Engineer: How does a nanobody grip a mostly helical patch of greasy side chains with only a few polar groups among them? That is the problem posed by this STAS/SEC14 domain-containing protein from Thermodesulfobacteriota.

The target is: MDNPRIEWIRKEGRRCLQFIFHGKFTETDARTAVEEWRQIIAAAPEEQIILIWNCLEMNDYDQQARTLWQNACKEMKNRIEVIWVITNSILIRMGASVISVFTSLKIKVVGSEKEIRI

The starting nanobody is: QVQLQESGGGLVQPGGSLRLSCAASGDMRIAQYVGWYRQSPGKQRELVATINLYAGHLHVYSVKGRFTISRENAKNAWYLQMNSLKPEDTGVYYCHAVLGGSYESWGQGTQVTVSS

Here is the predicted structure of the unmutated complex.
Amino acid sequence: MDNPRIEWIRKEGRRCLQFIFHGKFTETDARTAVEEWRQIIAAAPEEQIILIWNCLEMNDYDQQARTLWQNACKEMKNRIEVIWVITNSILIRMGASVISVFTSLKIKVVGSEKEIRI
Amino acid sequence: QVQLQESGGGLVQPGGSLRLSCAASGDMRIAQYVGWYRQSPGKQRELVATINLYAGHLHVYSVKGRFTISRENAKNAWYLQMNSLKPEDTGVYYCHAVLGGSYESWGQGTQVTVSS
Repeated sequence: MDNPRIEWIRKEGRRCLQFIFHGKFTETDARTAVEEWRQIIAAAPEEQIILIWNCLEMNDYDQQARTLWQNACKEMKNRIEVIWVITNSILIRMGASVISVFTSLKIKVVGSEKEIRI
Repeated sequence: QVQLQESGGGLVQPGGSLRLSCAASGDMRIAQYVGWYRQSPGKQRELVATINLYAGHLHVYSVKGRFTISRENAKNAWYLQMNSLKPEDTGVYYCHAVLGGSYESWGQGTQVTVSS
């Protein structure tokens, strides 16, 4: 099973790229997902994209996975408008904060999907 | 339960240095992150520096190049060395630990004031 599953969705008339994580996000998961993410971005129109990291079913991650994900964020920074992270986990919130610090991307953490403001 | 206590805050002139200390009491065996946040007047609390303890060999990142986080003896204390301080560094500094997916602990805060 893919982790995360990556899919286009619409929210409030805007296309968003949603990443649905579950369980533990491993180094192997991250390597596979970053390659898929690259291909999706390359095939999409050249505009900035709203990302949604749906982490409600996520409970842990490898440090290497976070580093790979952070590097992918840096690589694709000019294609990212904002990242919404949905989590009730303090551990996941801290991981997102570290990524925000290292990339200077706009990352907003919320407890539920209804708190997203587009 | 883990309790955290900051020390080392105070008044310093611009260009000066301070070293903040965080002492932890209680069980730190399951700690995953330790770090420092600050809250400047009129702003939200923001991450300053953190160490990920889970992998054992952690590189540290500080938001400000003038600030360095370190940990002594890997277990019960961590520090924030603040150099070349500026008035905009004024605020309340909190030590912080994440001890599980849903559990975190905060210190009470220590005031840092950078003023002529």

Analyst: The structures and binding effects are computed, not measured, and may be mistaken. Numbering is sequential along each chain, with no antibody scheme.

At the start, the binder's Tyr33 and Val98 lie against target Met94, while framework residues cover target Ser97, Val101 and Phe102. Polar links join binder Tyr33 to target Tyr61, binder Asn52 to target Gln63, and binder Glu104 to target Arg93. Each variant is compared with the incumbent, the best design so far.

Engineer: What does Tyr33 to Ile do, in CDR1?

Analyst: Predicted affinity is much lower. Tyrosine hydrogen-bonds to target Tyr61 and rests on target Met94, whereas the variant has no reliable placement. A branched side chain may be a poor substitute for the flat ring.

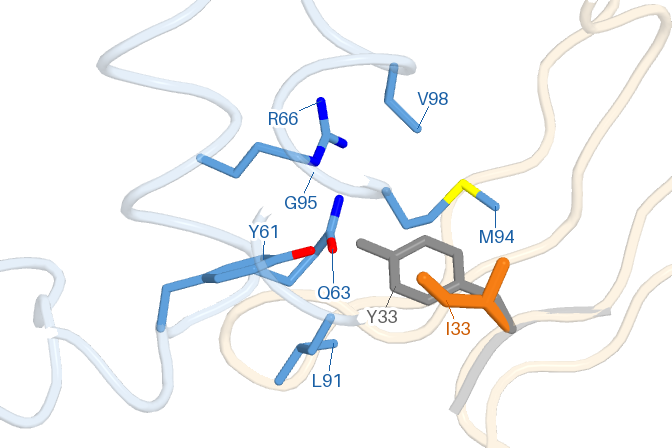
Tyr33 to Ile, overlaid on the earlier pose, with the old side chain gray, the new one orange and target residues, including Tyr61 and Met94, blue. Throughout, dashed lines are the polar contacts of just the one model drawn; the text follows the consensus of the predictions, so the two can differ.

Engineer: And Tyr54 to Arg in CDR2, with Glu104 to Ile in CDR3?

Analyst: A large predicted loss. Tyr54 only grazes target Asp60, but Glu104 leans on target Ile90 and forms a salt bridge with Arg93. The variant finds no convincing fit. Losing the charge pair is a plausible cause, though the swaps aren't separated.

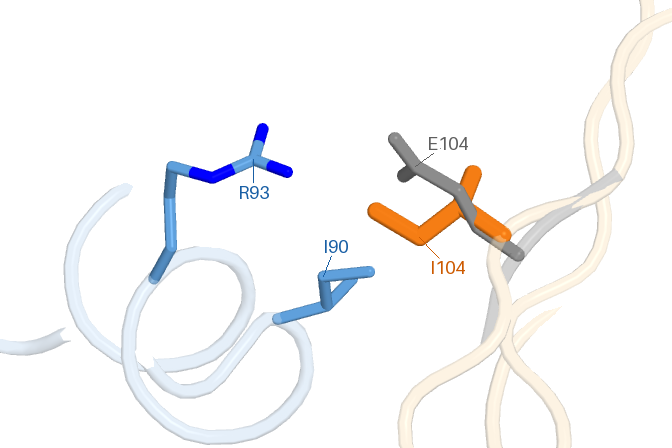
Glu104 to Ile, overlaid on the earlier pose beside target Ile90 and Arg93.

Engineer: What about Thr50 to Asn, in CDR2?

Analyst: It is much less likely to bind, by the model. Threonine just brushes target Met94 and Val98, yet with asparagine the binding mode becomes uncertain. An amide may suit those greasy neighbours poorly, but such light contacts explain little.

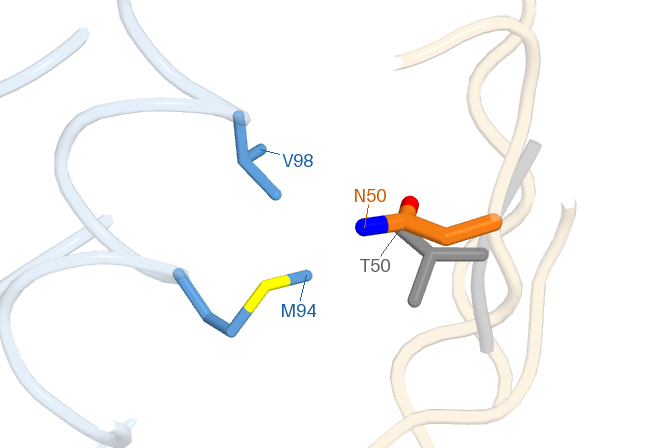
Thr50 to Asn, with target Met94 and Val98.

Engineer: Ser102 to Leu, in CDR3?

Analyst: Predicted affinity falls steeply. Serine hardly reaches target Ile90, and the leucine variant cannot be placed with confidence. The contacts don't show why.

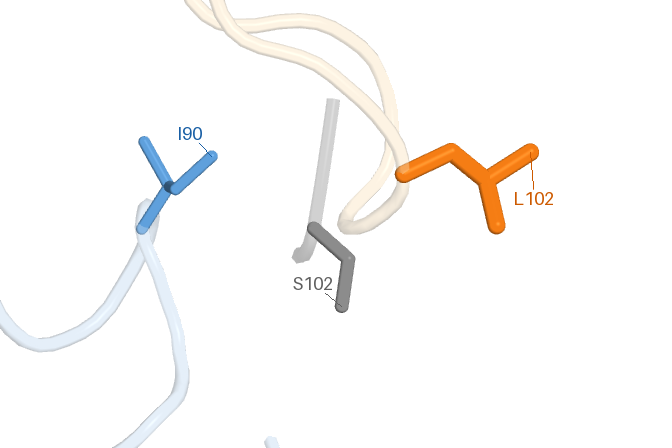
Ser102 to Leu, overlaid on the earlier pose near target Ile90.

Engineer: Gly101 to Ser, in the same loop?

Analyst: A predicted gain, making this the incumbent. Glycine's backbone hydrogen-bonds to the backbones of target Ile90 and Leu91, and serine keeps only the Ile90 bond. That doesn't explain the gain, though serine's less flexible backbone might steady the loop.

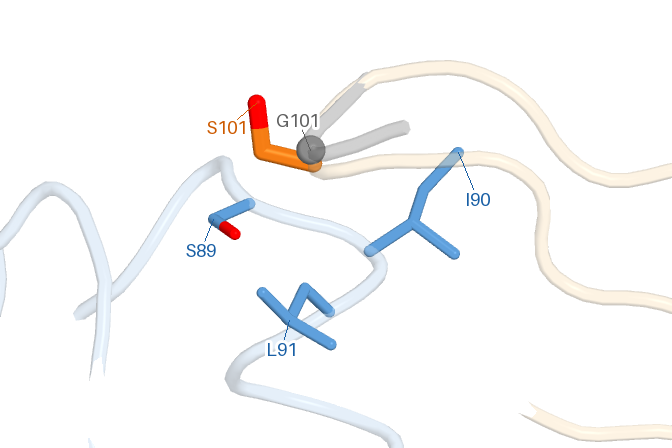
Gly101 to Ser, with target Ser89, Ile90 and Leu91.

Engineer: How does Tyr33 to His fare, alongside Leu58 to Tyr in CDR2?

Analyst: The model makes binding far less likely. In the incumbent, Tyr33 bonds to target Tyr61 and covers target Met94 and Val98, while Leu58 has no lasting contact. No dependable complex emerges for the variant. Histidine's smaller, more polar ring may cover that patch badly, but either swap could be responsible.

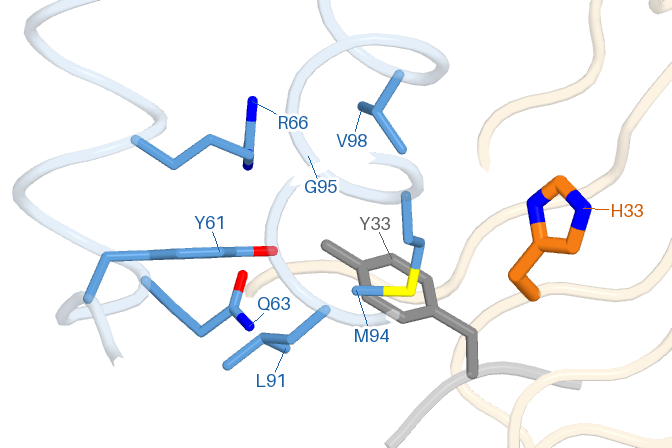
Tyr33 to His, with target residues including Tyr61, Met94 and Val98.

Engineer: What about the binder's Val98 to Leu, in CDR3?

Analyst: Predicted affinity is much lower. Valine sits against target Ile90 and Met94. Leucine keeps Met94 but trades Ile90 for Leu91, and binder Ser101 loses its backbone bond to target Ile90. The longer side chain seems to push the loop out of register.

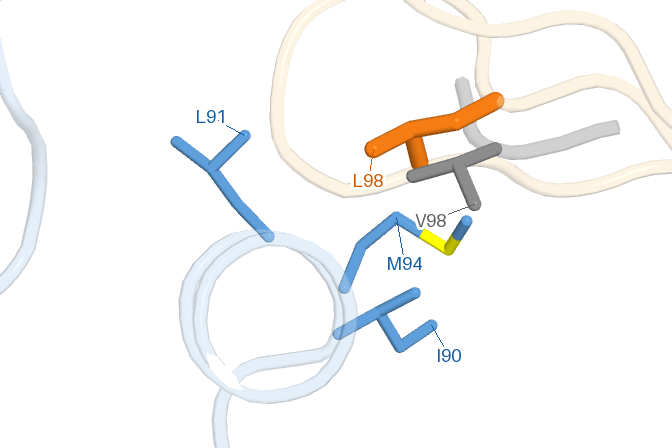
Binder Val98 to Leu, with target Ile90, Leu91 and Met94.

Engineer: Tyr33 to Phe together with Tyr54 to Leu?

Analyst: A large predicted gain, and both swaps join Ser101 in the incumbent. Phe33 stays on target Met94 but gives up target Val98 and the hydrogen bond to target Tyr61. Leu54 rests on target Gln63, as Tyr54 does in the previous incumbent, and binder Leu47 leaves target Val101. Burying a hydroxyl may cost more than its bond repays, but this pair alone can't assign credit.

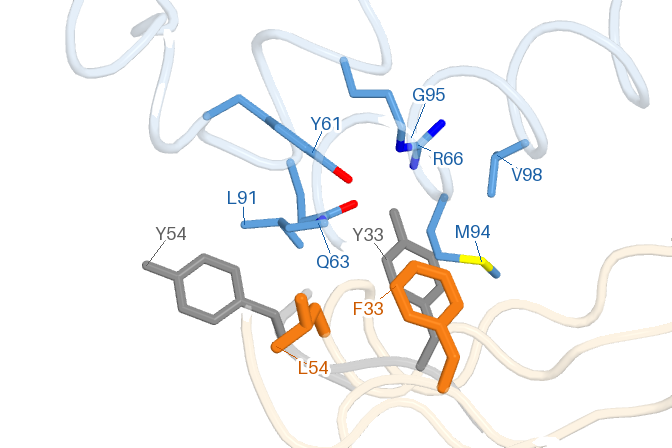
Tyr33 to Phe and Tyr54 to Leu, with target residues including Tyr61, Gln63 and Met94.

Engineer: Phe33 to Leu, with Gly100 to Lys in CDR3?

Analyst: That variant is far less likely to bind, by the model. Phe33 covers target Met94 and Gly100 skims target Ile90, but their replacements leave no trustworthy pose. The missing ring or the added bulk and charge in the loop could be to blame.

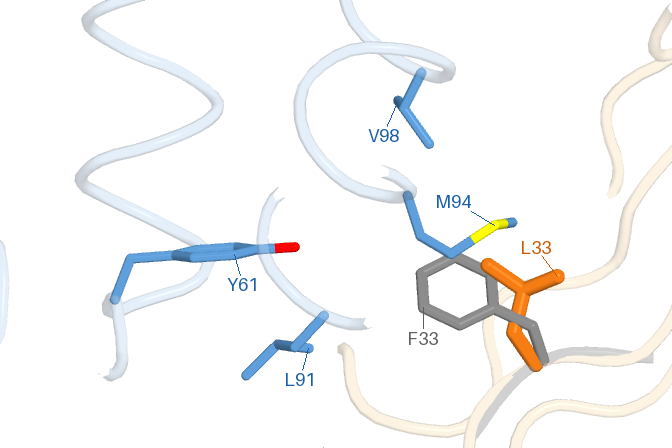
Phe33 to Leu, overlaid on the earlier pose near target Leu91 and Met94.

Engineer: And Phe33 to Thr with Leu58 to Ile?

Analyst: The predicted loss is large. Phe33 meets target Met94, and Leu58 now lies against target Phe102, while the variant has no settled position. Both swaps could disturb hydrophobic contacts, and their shares are unknown.

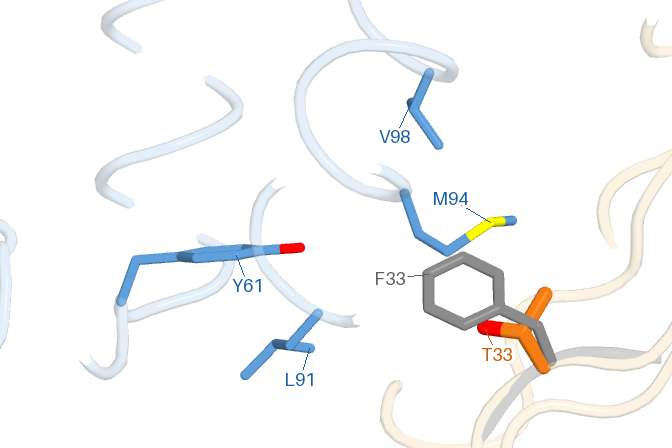
Phe33 to Thr, overlaid on the earlier pose near target Met94 and Val98.

Engineer: What happens with Ser102 to Glu?

Analyst: Predicted affinity is higher, so the incumbent takes on Glu102. Like serine, it only grazes target Ile90, so the contacts offer no explanation. Given the leucine result, this position may prefer a side chain that is comfortable in water.

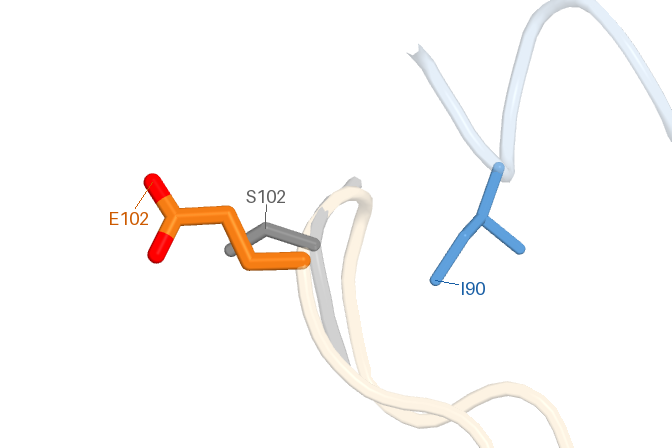
Ser102 to Glu, with target Ile90.

Engineer: Phe33 to Ile, by itself?

Analyst: Binding becomes much less likely in the model. The ring's contact with target Met94 gives way to an unresolved interface. Isoleucine is hydrophobic too, which suggests that shape matters here as well as greasiness.

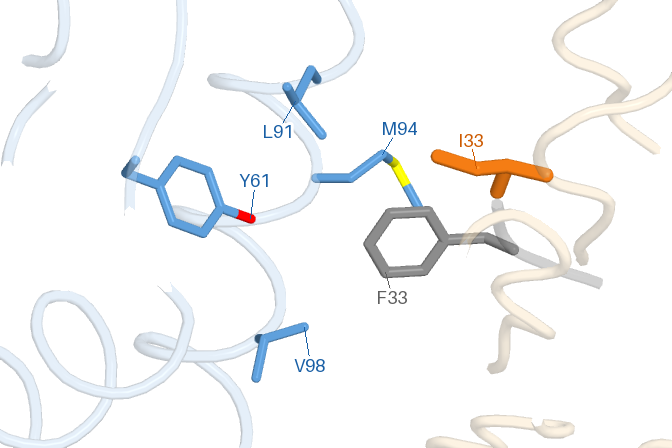
Phe33 to Ile, overlaid on the earlier pose near target Tyr61 and Met94.

Engineer: Glu104 to Gln?

Analyst: A large predicted loss. Glutamate touches target Ile90 and pairs with target Arg93, whereas the glutamine variant isn't reliably placed. Glutamine is nearly the same size but neutral, so the charge is probably what counts.

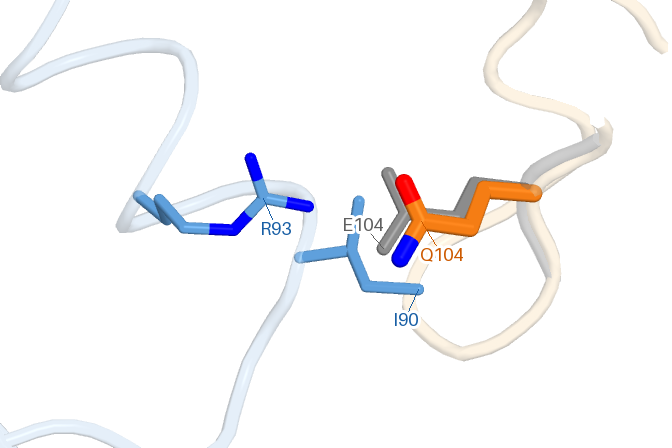
Glu104 to Gln, overlaid on the earlier pose beside target Ile90 and Arg93.

Engineer: What does Phe33 to Tyr do in this incumbent?

Analyst: Predicted affinity is far lower. Tyrosine keeps target Met94 and regains target Val98 and the bond to target Tyr61. Binder Leu47 and Thr50 also reach Met94, and the binder's own Tyr61 hydrogen-bonds to target Arg66. However, binder Leu58 loses target Phe102, and binder Val60 loses target Val98 and Val101.

This swap isolates the hydroxyl. It seems to shift the interface, gaining hydrogen bonds at the expense of more valuable hydrophobic contacts.

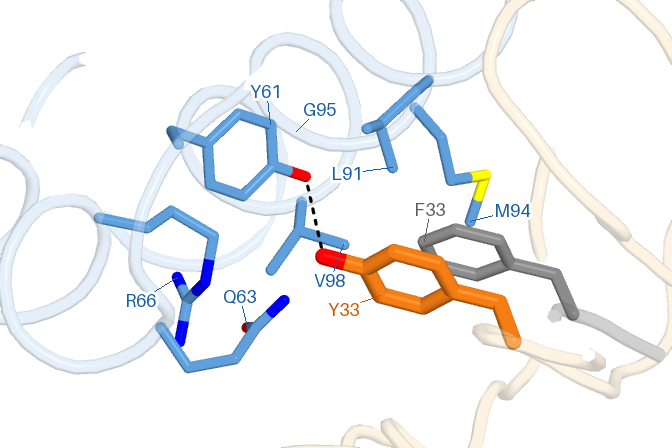
Phe33 to Tyr, with target residues including Tyr61, Arg66, Met94 and Val98.

Engineer: And Phe33 to Trp?

Analyst: It brings a large predicted loss. Tryptophan keeps target Met94 and adds target Val98, so lost contact isn't the explanation. The bigger ring may simply fit less comfortably.

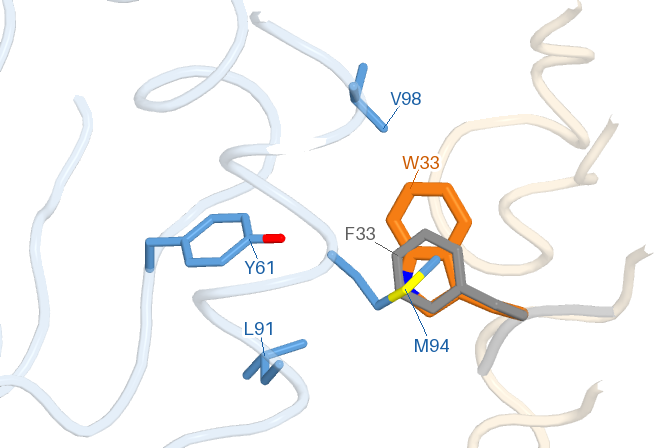
Phe33 to Trp, with target Tyr61, Leu91, Met94 and Val98.

Engineer: Leu54 to Phe?

Analyst: By the model, it is much less likely to bind. Leucine nestles against target Gln63, while phenylalanine holds no consistent contact. Tyrosine can reach Gln63 in an earlier incumbent, so a ring as such may not be the obstacle.

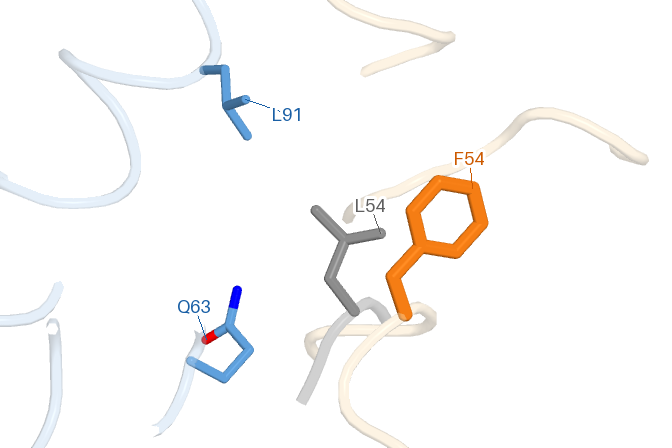
Leu54 to Phe, with target Gln63 and Leu91.

Engineer: Which design comes out best overall?

Analyst: The one carrying Tyr33 to Phe, Tyr54 to Leu, Gly101 to Ser and Ser102 to Glu. Its predicted affinity is far higher than the starting nanobody's, and its interface is modelled with confidence.

Its sequence is: QVQLQESGGGLVQPGGSLRLSCAASGDMRIAQFVGWYRQSPGKQRELVATINLLAGHLHVYSVKGRFTISRENAKNAWYLQMNSLKPEDTGVYYCHAVLGSEYESWGQGTQVTVSS

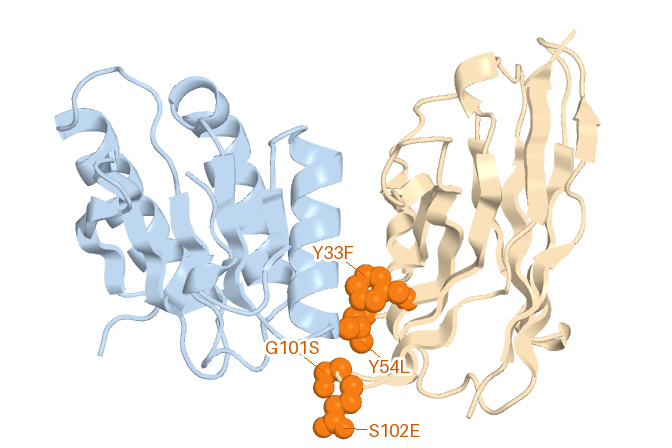
The whole final complex, with the target pale blue, the binder pale orange and side chains that differ from the start as orange spheres.

Engineer: So what does this target want from a binder?

Analyst: The predictions favor closely fitted hydrophobic cover with a few polar anchors. Binder Phe33, His96 and Val98 gather on target Met94. Binder Leu58 and Val60 share target Phe102, with Val60 also covering target Val98 and Val101. Target Gln63 takes a hydrogen bond from binder Asn52 and rests against binder Leu54 and Ala55.

In CDR3, they favor a compact valine at 98, serine at 101 with its backbone bond to target Ile90, glutamate at 102, and a negative charge at 104 facing target Arg93. On the binder, they argue against leucine at 98 or 102, asparagine at 50, phenylalanine at 54 and a neutral 104. At 33, they prefer a plain phenyl ring to a branched chain, an added hydroxyl or a larger ring.